# A nanobody against an Hpt domain-containing protein

The target, an Hpt domain-containing protein from a Pseudomonadota bacterium: MIFNETTHTQARIDFQRFDRMVPLDHEHLRVLKGLEKPGDLVSFLSDLIQTFTRESPLSVRALHDALQAHNSSAAKYAAHQLKGLASNMGAIKLAELSEAIEIEIEDGRLPDPLNTKTVLERYRSEAIDLLVRDWKA

The starting nanobody (VHH): QVQLQESGGGLVQPGGSLRLSCAASGSISSEFLVGWYRQAPGKQRELVAAIFENGFPYYADSVKGRFTISRDNAKNTVYLQMNSLKPEDTAVYYCTALDFREKELYWGQGTQVTVSS

Backbone model:
Amino acid sequence: MIFNETTHTQARIDFQRFDRMVPLDHEHLRVLKGLEKPGDLVSFLSDLIQTFTRESPLSVRALHDALQAHNSSAAKYAAHQLKGLASNMGAIKLAELSEAIEIEIEDGRLPDPLNTKTVLERYRSEAIDLLVRDWKA
Amino acid sequence: QVQLQESGGGLVQPGGSLRLSCAASGSISSEFLVGWYRQAPGKQRELVAAIFENGFPYYADSVKGRFTISRDNAKNTVYLQMNSLKPEDTAVYYCTALDFREKELYWGQGTQVTVSS
Repeated sequence: MIFNETTHTQARIDFQRFDRMVPLDHEHLRVLKGLEKPGDLVSFLSDLIQTFTRESPLSVRALHDALQAHNSSAAKYAAHQLKGLASNMGAIKLAELSEAIEIEIEDGRLPDPLNTKTVLERYRSEAIDLLVRDWKA
Repeated sequence: QVQLQESGGGLVQPGGSLRLSCAASGSISSEFLVGWYRQAPGKQRELVAAIFENGFPYYADSVKGRFTISRDNAKNTVYLQMNSLKPEDTAVYYCTALDFREKELYWGQGTQVTVSS
């Protein structure tokens, strides 16, 4: 009798570890803001924030759909995309969680679709709220 | 000191394509962002596309789906593939590079792109 047939694919991510992280890397954002010049009609950083706001939910949805379909390749790709978007904006909590998810998928463990979506959406919304409030012109 | 040289500009009809290149010489840190700005006569400069050292790109809404930024690390070169060109894309295109470690911003001399019948 094989006792382990049904349990070996579930990821175990410690979300409490990530909950304690700061949402944004302020030094990264300060450097990005330094690209702005007087007279620019639309600030570079504001344009990047707008792009992140529009693109990041698409990656979260793609990840959720891939996890529901048990499509490891698509799930890894979506987690990787979300990590990249978040890292470039200094959204370090979201980026670190996305990396942890990518690693678990690479190791053959798929996280729960609903729990993963819920936490990613919370961290994404937190990052966007702070980016818009404190960094968007 | 980093020097940036753009190439690939020219005259093209609406709907056509061009590929811009930005070749870098000199010392560039491993932590950099390369961007393409454009400026039409009498208009303010705008960011068109950028690519981070991790290879992830950003695009302005006006070019998303039509332009693709990419990089070739072996040649120390960044490309901007511009498809489905419109008269509104007419501008001087400038390559820029931001070194996050040195906090220095470099600019190329620009290359003219003209889209007209």

The site was largely helical, with hydrophobic target residues Val31, Leu32, Leu35, Phe44 and Leu48 alongside polar ones such as Glu27, His28 and Asn88. The binder, numbered sequentially rather than by an antibody scheme, engaged it with all three complementarity-determining regions (CDRs). Leu33 in CDR1 met target Phe44, CDR2 reached Leu48 and Asn88, and CDR3 covered the helix bearing Val31. The framework added packing and salt bridges.

All structures were computed, and every outcome reflects a prediction model's assessment of the interface rather than a measurement. Each trial was compared with the parent sequence, the best design up to that point.

## Trial 1

With tryptophan in place of Phe56, glutamine in place of Tyr58 and leucine in place of Phe100, predicted affinity fell sharply. In CDR2, Phe56 had rested against target His80, Gln81 and Gly84, and Tyr58 against Leu48 and Thr51. In CDR3, Phe100 had covered target His28, Val31 and Leu32. The variant could not be placed reliably, perhaps because so much aromatic packing changed at once.

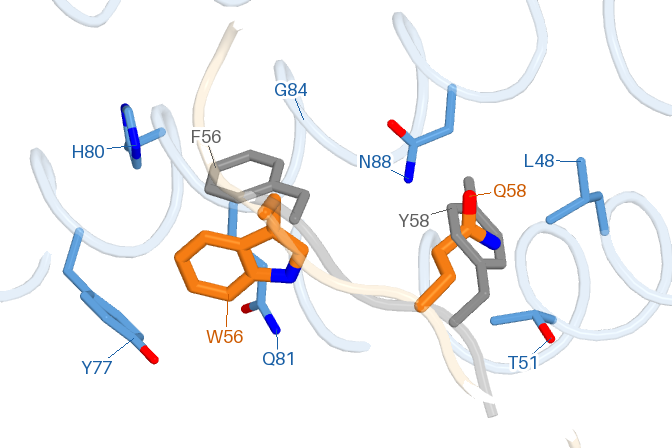
Tryptophan in place of Phe56 and glutamine in place of Tyr58 (old side chains gray, new orange), near target Leu48, Thr51, His80 and Gln81 (blue). These views use one predicted model apiece and draw its polar contacts as dashes; only those that persist from model to model count as bonds in the text.

## Trial 2

Histidine in place of both Phe52 and Phe100 was strongly disfavored by the calculation. Phe52 in CDR2 had touched target Asn88 and shared Leu32 with binder Phe100. No dependable binding mode emerged; the smaller, more polar rings were plausibly poor partners for that leucine.

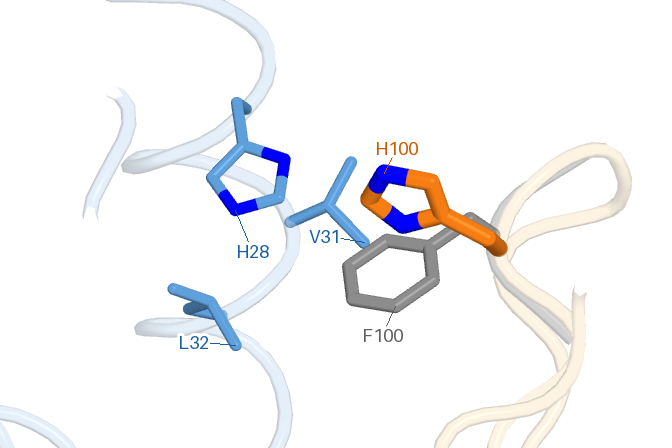
Histidine in place of Phe100, overlaid on the earlier pose, with target His28, Val31 and Leu32.

## Trial 3

Phenylalanine in place of Leu33, tryptophan in place of Phe52 and leucine in place of Phe100 left predicted affinity about the same, and the parent sequence stayed. In a shifted pose, Phe33 still met target Phe44, Trp52 kept target Asn88 but lost Leu32, and Leu100 only grazed Asn88. Binder Asn54 lost its hydrogen bond to Asn88, while Phe56 gained target Leu85. Gains and losses may have balanced.

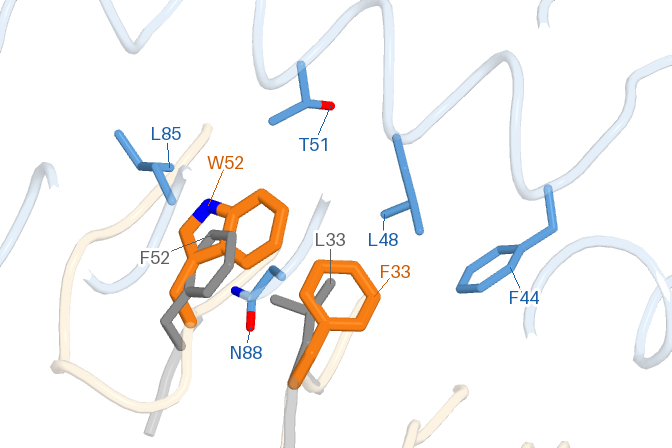
Tryptophan in place of Phe52 and phenylalanine in place of Leu33 near target Phe44 and Asn88, with the old binder overlaid on the new pose.

## Trial 4

A variant with arginine in place of Phe56, tyrosine in place of Phe100 and lysine in place of Leu105 ranked far worse. Its position on the target was uncertain. Positive charges replaced both the ring beside target His80 and the CDR3 leucine against target Leu35, which may have cost nonpolar packing.

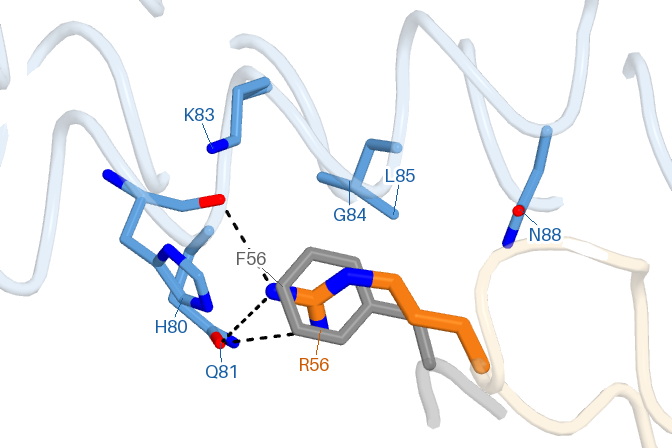
Arginine in place of Phe56, near target His80, Gln81, Lys83 and Gly84.

## Trial 5

Predicted affinity was lower with leucine in place of Phe52 and methionine in place of Leu98. Phe52 had contacted target Leu32 and Asn88, and Leu98 in CDR3 had lain against target Val31 and Leu35. Both replacements were hydrophobic, so shape may have mattered, but the modelled complex was too uncertain to show how.

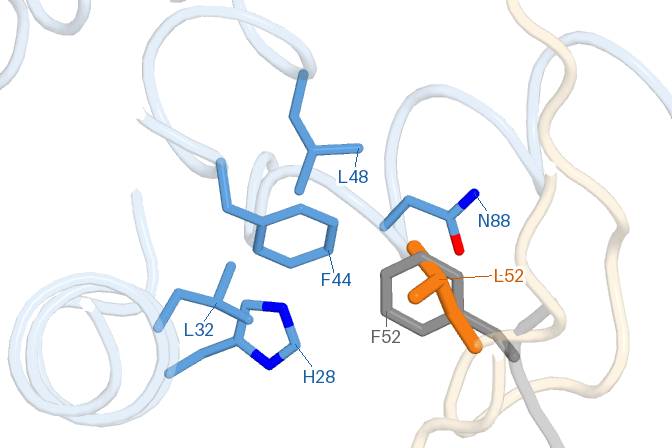
Leucine in place of Phe52, near target Leu32, Leu48 and Asn88.

## Trial 6

Phenylalanine in place of Leu98, tyrosine in place of Phe100 and isoleucine in place of Leu105 ranked about level with the parent sequence and were not kept. Both rings packed only against target Val31, and Ile105 exchanged target Leu35 for a glancing touch on Gly34. Binder Leu33 and Lys103 lost packing as well. A new hydrogen bond from framework Tyr37 to the backbone of target Leu35 possibly compensated.

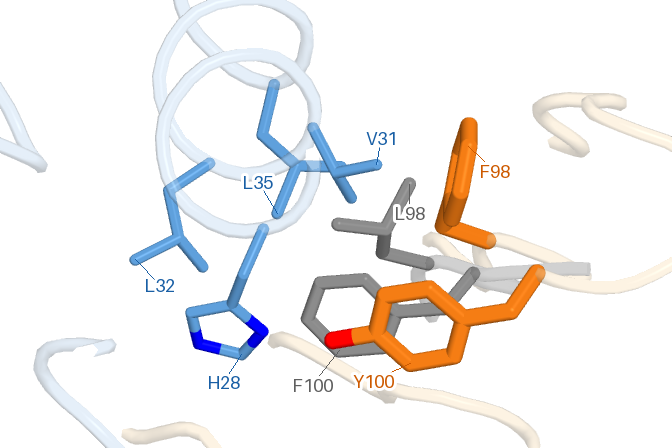
Tyrosine in place of Phe100 and phenylalanine in place of Leu98, with target His28, Val31, Leu32 and Leu35.

## Trial 7

With aspartate in place of Asn54 and leucine in place of both Phe56 and Phe100, the nanobody was predicted to bind worse. The edits put a charge on the hydrogen-bond partner of target Asn88 and removed the rings beside target Gly84 and Val31. Without a trustworthy pose, the cause remained unclear.

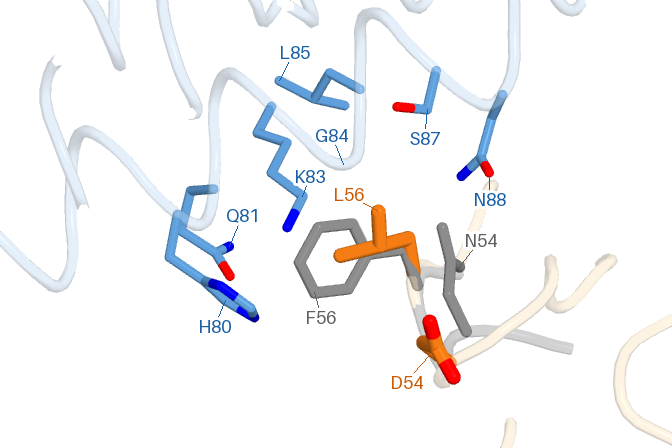
Leucine in place of Phe56 and aspartate in place of Asn54, overlaid on the earlier pose near target His80, Gly84 and Asn88.

## Trial 8

Predicted affinity fell steeply with proline in place of Leu33, leucine in place of Phe56 and serine in place of Phe100. No clear arrangement was found. Proline restricts the backbone and may have disturbed CDR1 at target Phe44, while serine offered little to cover target Val31 and Leu32.

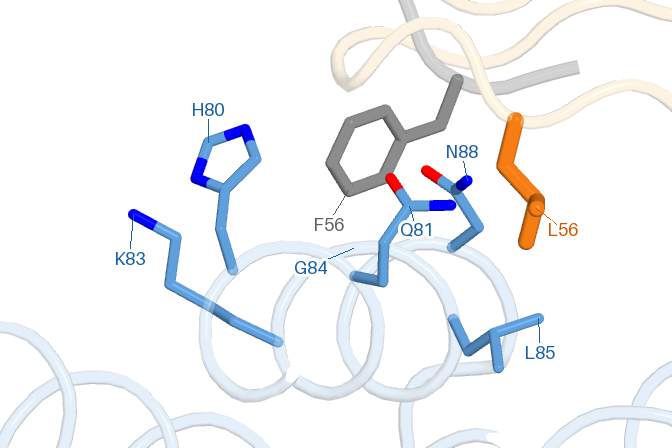
Leucine in place of Phe56, near target His80, Gln81 and Gly84.

## Trial 9

With aspartate in place of Phe56 and tryptophan in place of Tyr58, predicted affinity rose sharply, and both edits entered the parent sequence. The pose shifted. Position 56 gave up target His80, Gln81 and Gly84 for a hydrogen bond to Asn88. Trp58 kept target Leu48, left Thr51, and gained packing on Phe44 and Asp47, plus a hydrogen bond to Asp47. Binder Lys103 lost target Val31.

An indole combines a broad nonpolar face with a hydrogen-bond donor, which probably suited this hydrophobic patch edged by an acid. Neither edit was tested alone, however.

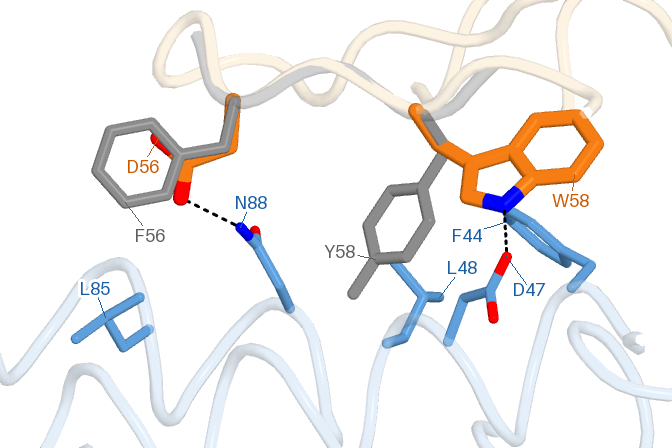
Tryptophan in place of Tyr58 and aspartate in place of Phe56 near target Phe44, Asp47, Leu48 and Asn88, with the old binder overlaid on the new pose.

## Trial 10

Valine in place of Leu33, aspartate in place of Phe100 and isoleucine in place of Leu105 were disfavored by the calculation. Val33 no longer reached target Phe44, and Ile105 slipped off target Leu35. Asp100 hydrogen-bonded to target His28 and kept Val31, but lost Leu32. In the framework, Tyr37 picked up target Leu35, while Arg45 came against the similarly charged target Lys37. Lost packing and repulsion may have outweighed the gains.

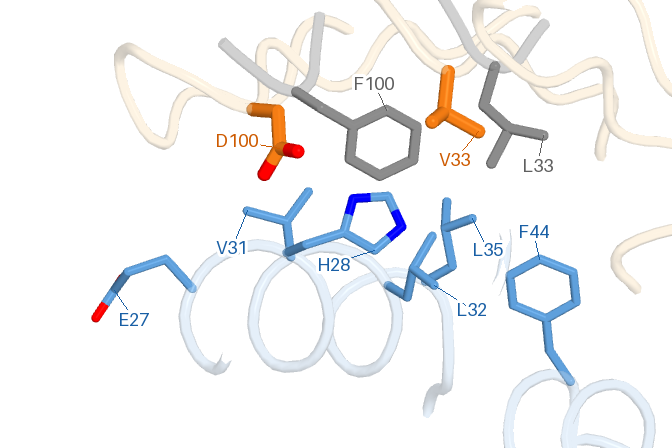
Aspartate in place of Phe100 and valine in place of Leu33, with target His28, Val31, Leu32 and Phe44.

## Trial 11

The combination of valine in place of Leu33, methionine in place of Phe52 and phenylalanine in place of Leu98 ranked far worse. It had no well-defined pose. Phe52 had bridged target Leu32, Leu48 and Asn88, and a flexible chain may have replaced that ring poorly, though the edits facing target Phe44 and Val31 could also have contributed.

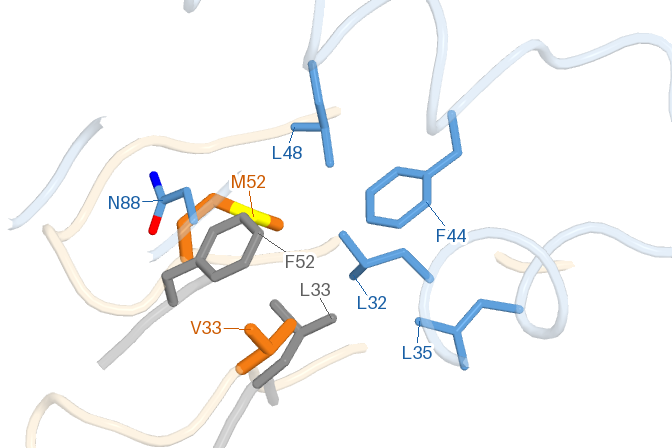
Methionine in place of Phe52 and valine in place of Leu33, with target Leu32, Phe44, Leu48 and Asn88.

## Trial 12

A variant with leucine in place of Val34, leucine in place of Phe100 and tyrosine in place of Lys103 was predicted to bind better and became the parent sequence. Lys103 had touched only target Glu27, whereas Tyr103 spread across Glu27, His28 and Val31. Leu100 retained just target His28, so the new ring may have taken over part of the old phenylalanine's role. Leu34, like the valine before it, made no consistent target contact. Framework Glu46 gained a salt bridge to target Lys37.

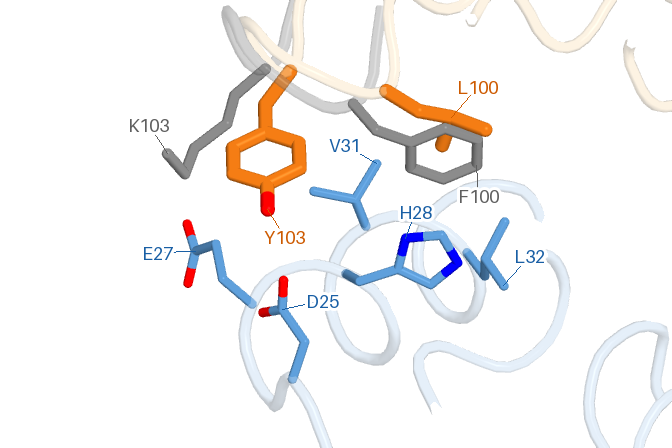
Tyrosine in place of Lys103 and leucine in place of Phe100, with target Asp25, Glu27, His28 and Val31.

## Trial 13

Predicted affinity was higher with asparagine in place of Glu31, aspartate in place of Asn54 and leucine in place of Asp56, and all three were carried forward. Asp54 preserved the hydrogen bond to target Asn88, while position 56 traded its own for packing against target Thr51. Binder Ala50 gained target Phe44, and binder position 31 still had no steady contact. One polar partner may have sufficed for Asn88.

Asp54, Leu56 and Leu100 had ranked worse together in trial 7. Their value apparently depended on the surrounding sequence, possibly on Trp58 or Tyr103.

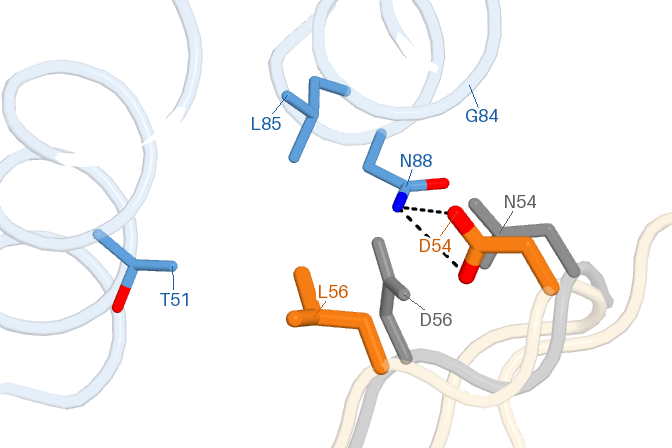
Aspartate in place of Asn54 and leucine in place of Asp56, with target Thr51 and Asn88.

## Trial 14

Serine in place of Asp54, glutamine in place of Trp58 and histidine in place of Tyr103 gave much lower predicted affinity. The replaced residues had hydrogen-bonded to target Asn88, Asp47 and Asp25, respectively, and both rings had packed broadly. The smaller side chains probably could not sustain all this, although no reliable structure showed what was lost.

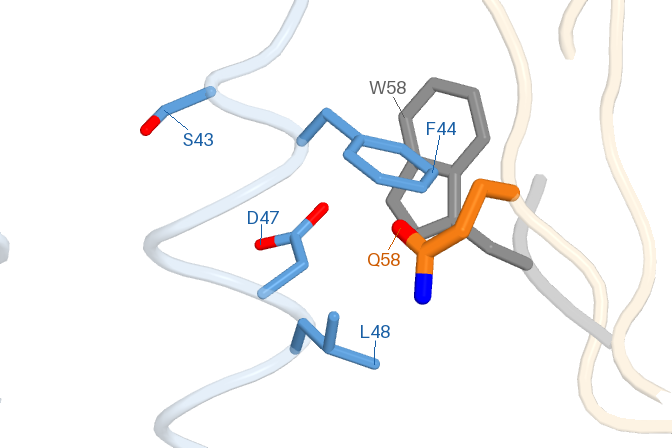
Glutamine in place of Trp58, with target Ser43, Phe44, Asp47 and Leu48.

## Trial 15

With glycine in place of Asp54 and valine in place of Leu105, the design was predicted to bind far worse. Position 54 lost its hydrogen bond to target Asn88, position 105 lost target Leu35, and binder Ala50 left target Phe44. Both replacements seemed too short to reach their partners, but their separate costs were unknown.

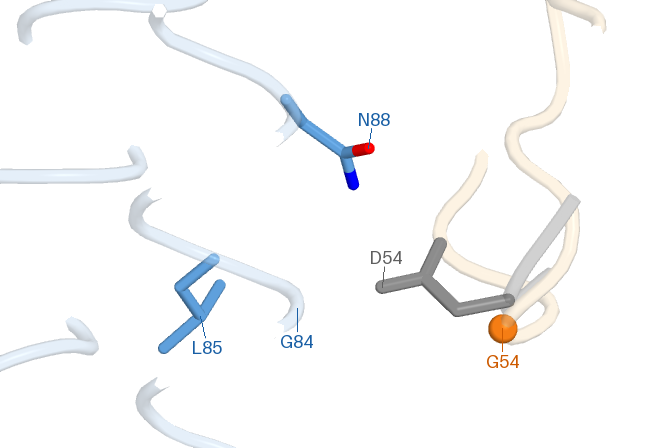
Glycine in place of Asp54, with target Gly84, Leu85 and Asn88.

## Trial 16

The calculation strongly disfavored tyrosine in place of Leu33, isoleucine in place of Ala50 and methionine in place of Leu56. Tyr33 left target Phe44 for His28 and Leu32 and hydrogen-bonded to Asn88, while Ile50 stayed on Phe44. Met56 lost target Thr51 and only brushed Asn88, and binder Leu100 lost target His28. Added bulk may have forced the accompanying shift in pose, at a cost that outweighed both the new bond and the separation of binder Asp61 from the like-charged target Asp47.

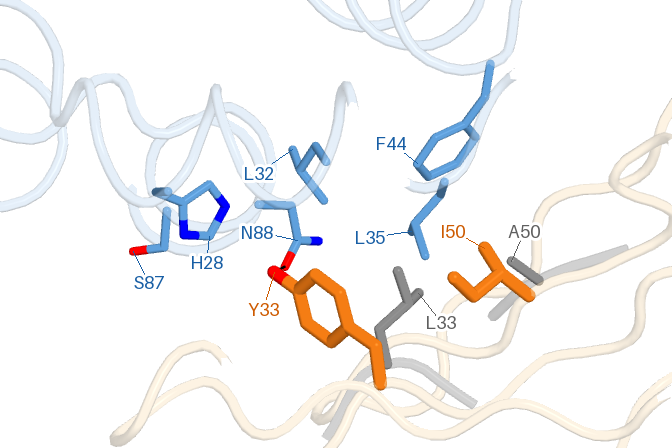
Tyrosine in place of Leu33 and isoleucine in place of Ala50, with target His28, Leu32, Phe44 and Asn88.

## The best design and what the predictions favor

The best design came from trial 13: QVQLQESGGGLVQPGGSLRLSCAASGSISSNFLLGWYRQAPGKQRELVAAIFEDGLPWYADSVKGRFTISRDNAKNTVYLQMNSLKPEDTAVYYCTALDLREYELYWGQGTQVTVSS

It ranked far better than the start and had a confidently modelled interface. Its new residues were Asn31, Leu34, Asp54, Leu56, Trp58, Leu100 and Tyr103.

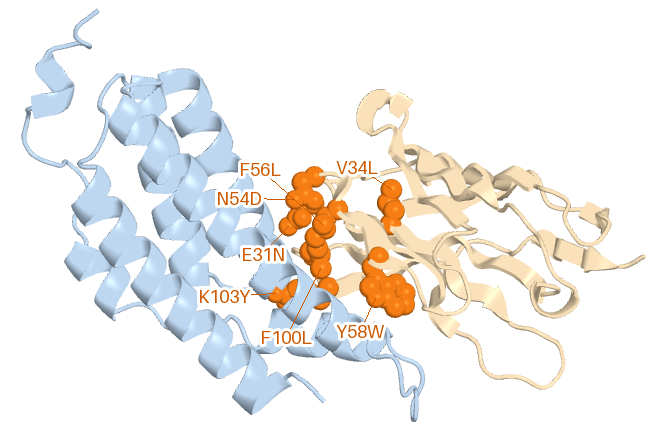
The final complex, with the target pale blue, the binder pale orange and side chains that differ from the start as orange spheres.

Because edits always came in groups, preferences at single positions are inferences. In CDR2, the predictions favor tryptophan at 58 against target Phe44, Asp47 and Leu48, a large hydrophobic ring at 52, and a hydrogen-bond partner for target Asn88 at 54. In that setting, leucine at 56 suits target Thr51, while binder Leu33, Leu47 and a small Ala50 pack around target Phe44.

In CDR3, they favor leucines at 98 and 105 against target Leu35, and tyrosine at 103 across target Glu27, His28 and Val31, reaching to Asp25. Alongside that tyrosine, leucine suffices at 100.

They disfavor combinations that remove the ring at 52 or 58, shorten the side chain at 33, 54 or 105, or enlarge 33 and 50 together. Overall, the predictions favor well-fitted hydrophobic packing with hydrogen bonds added to it, rather than gained at its expense.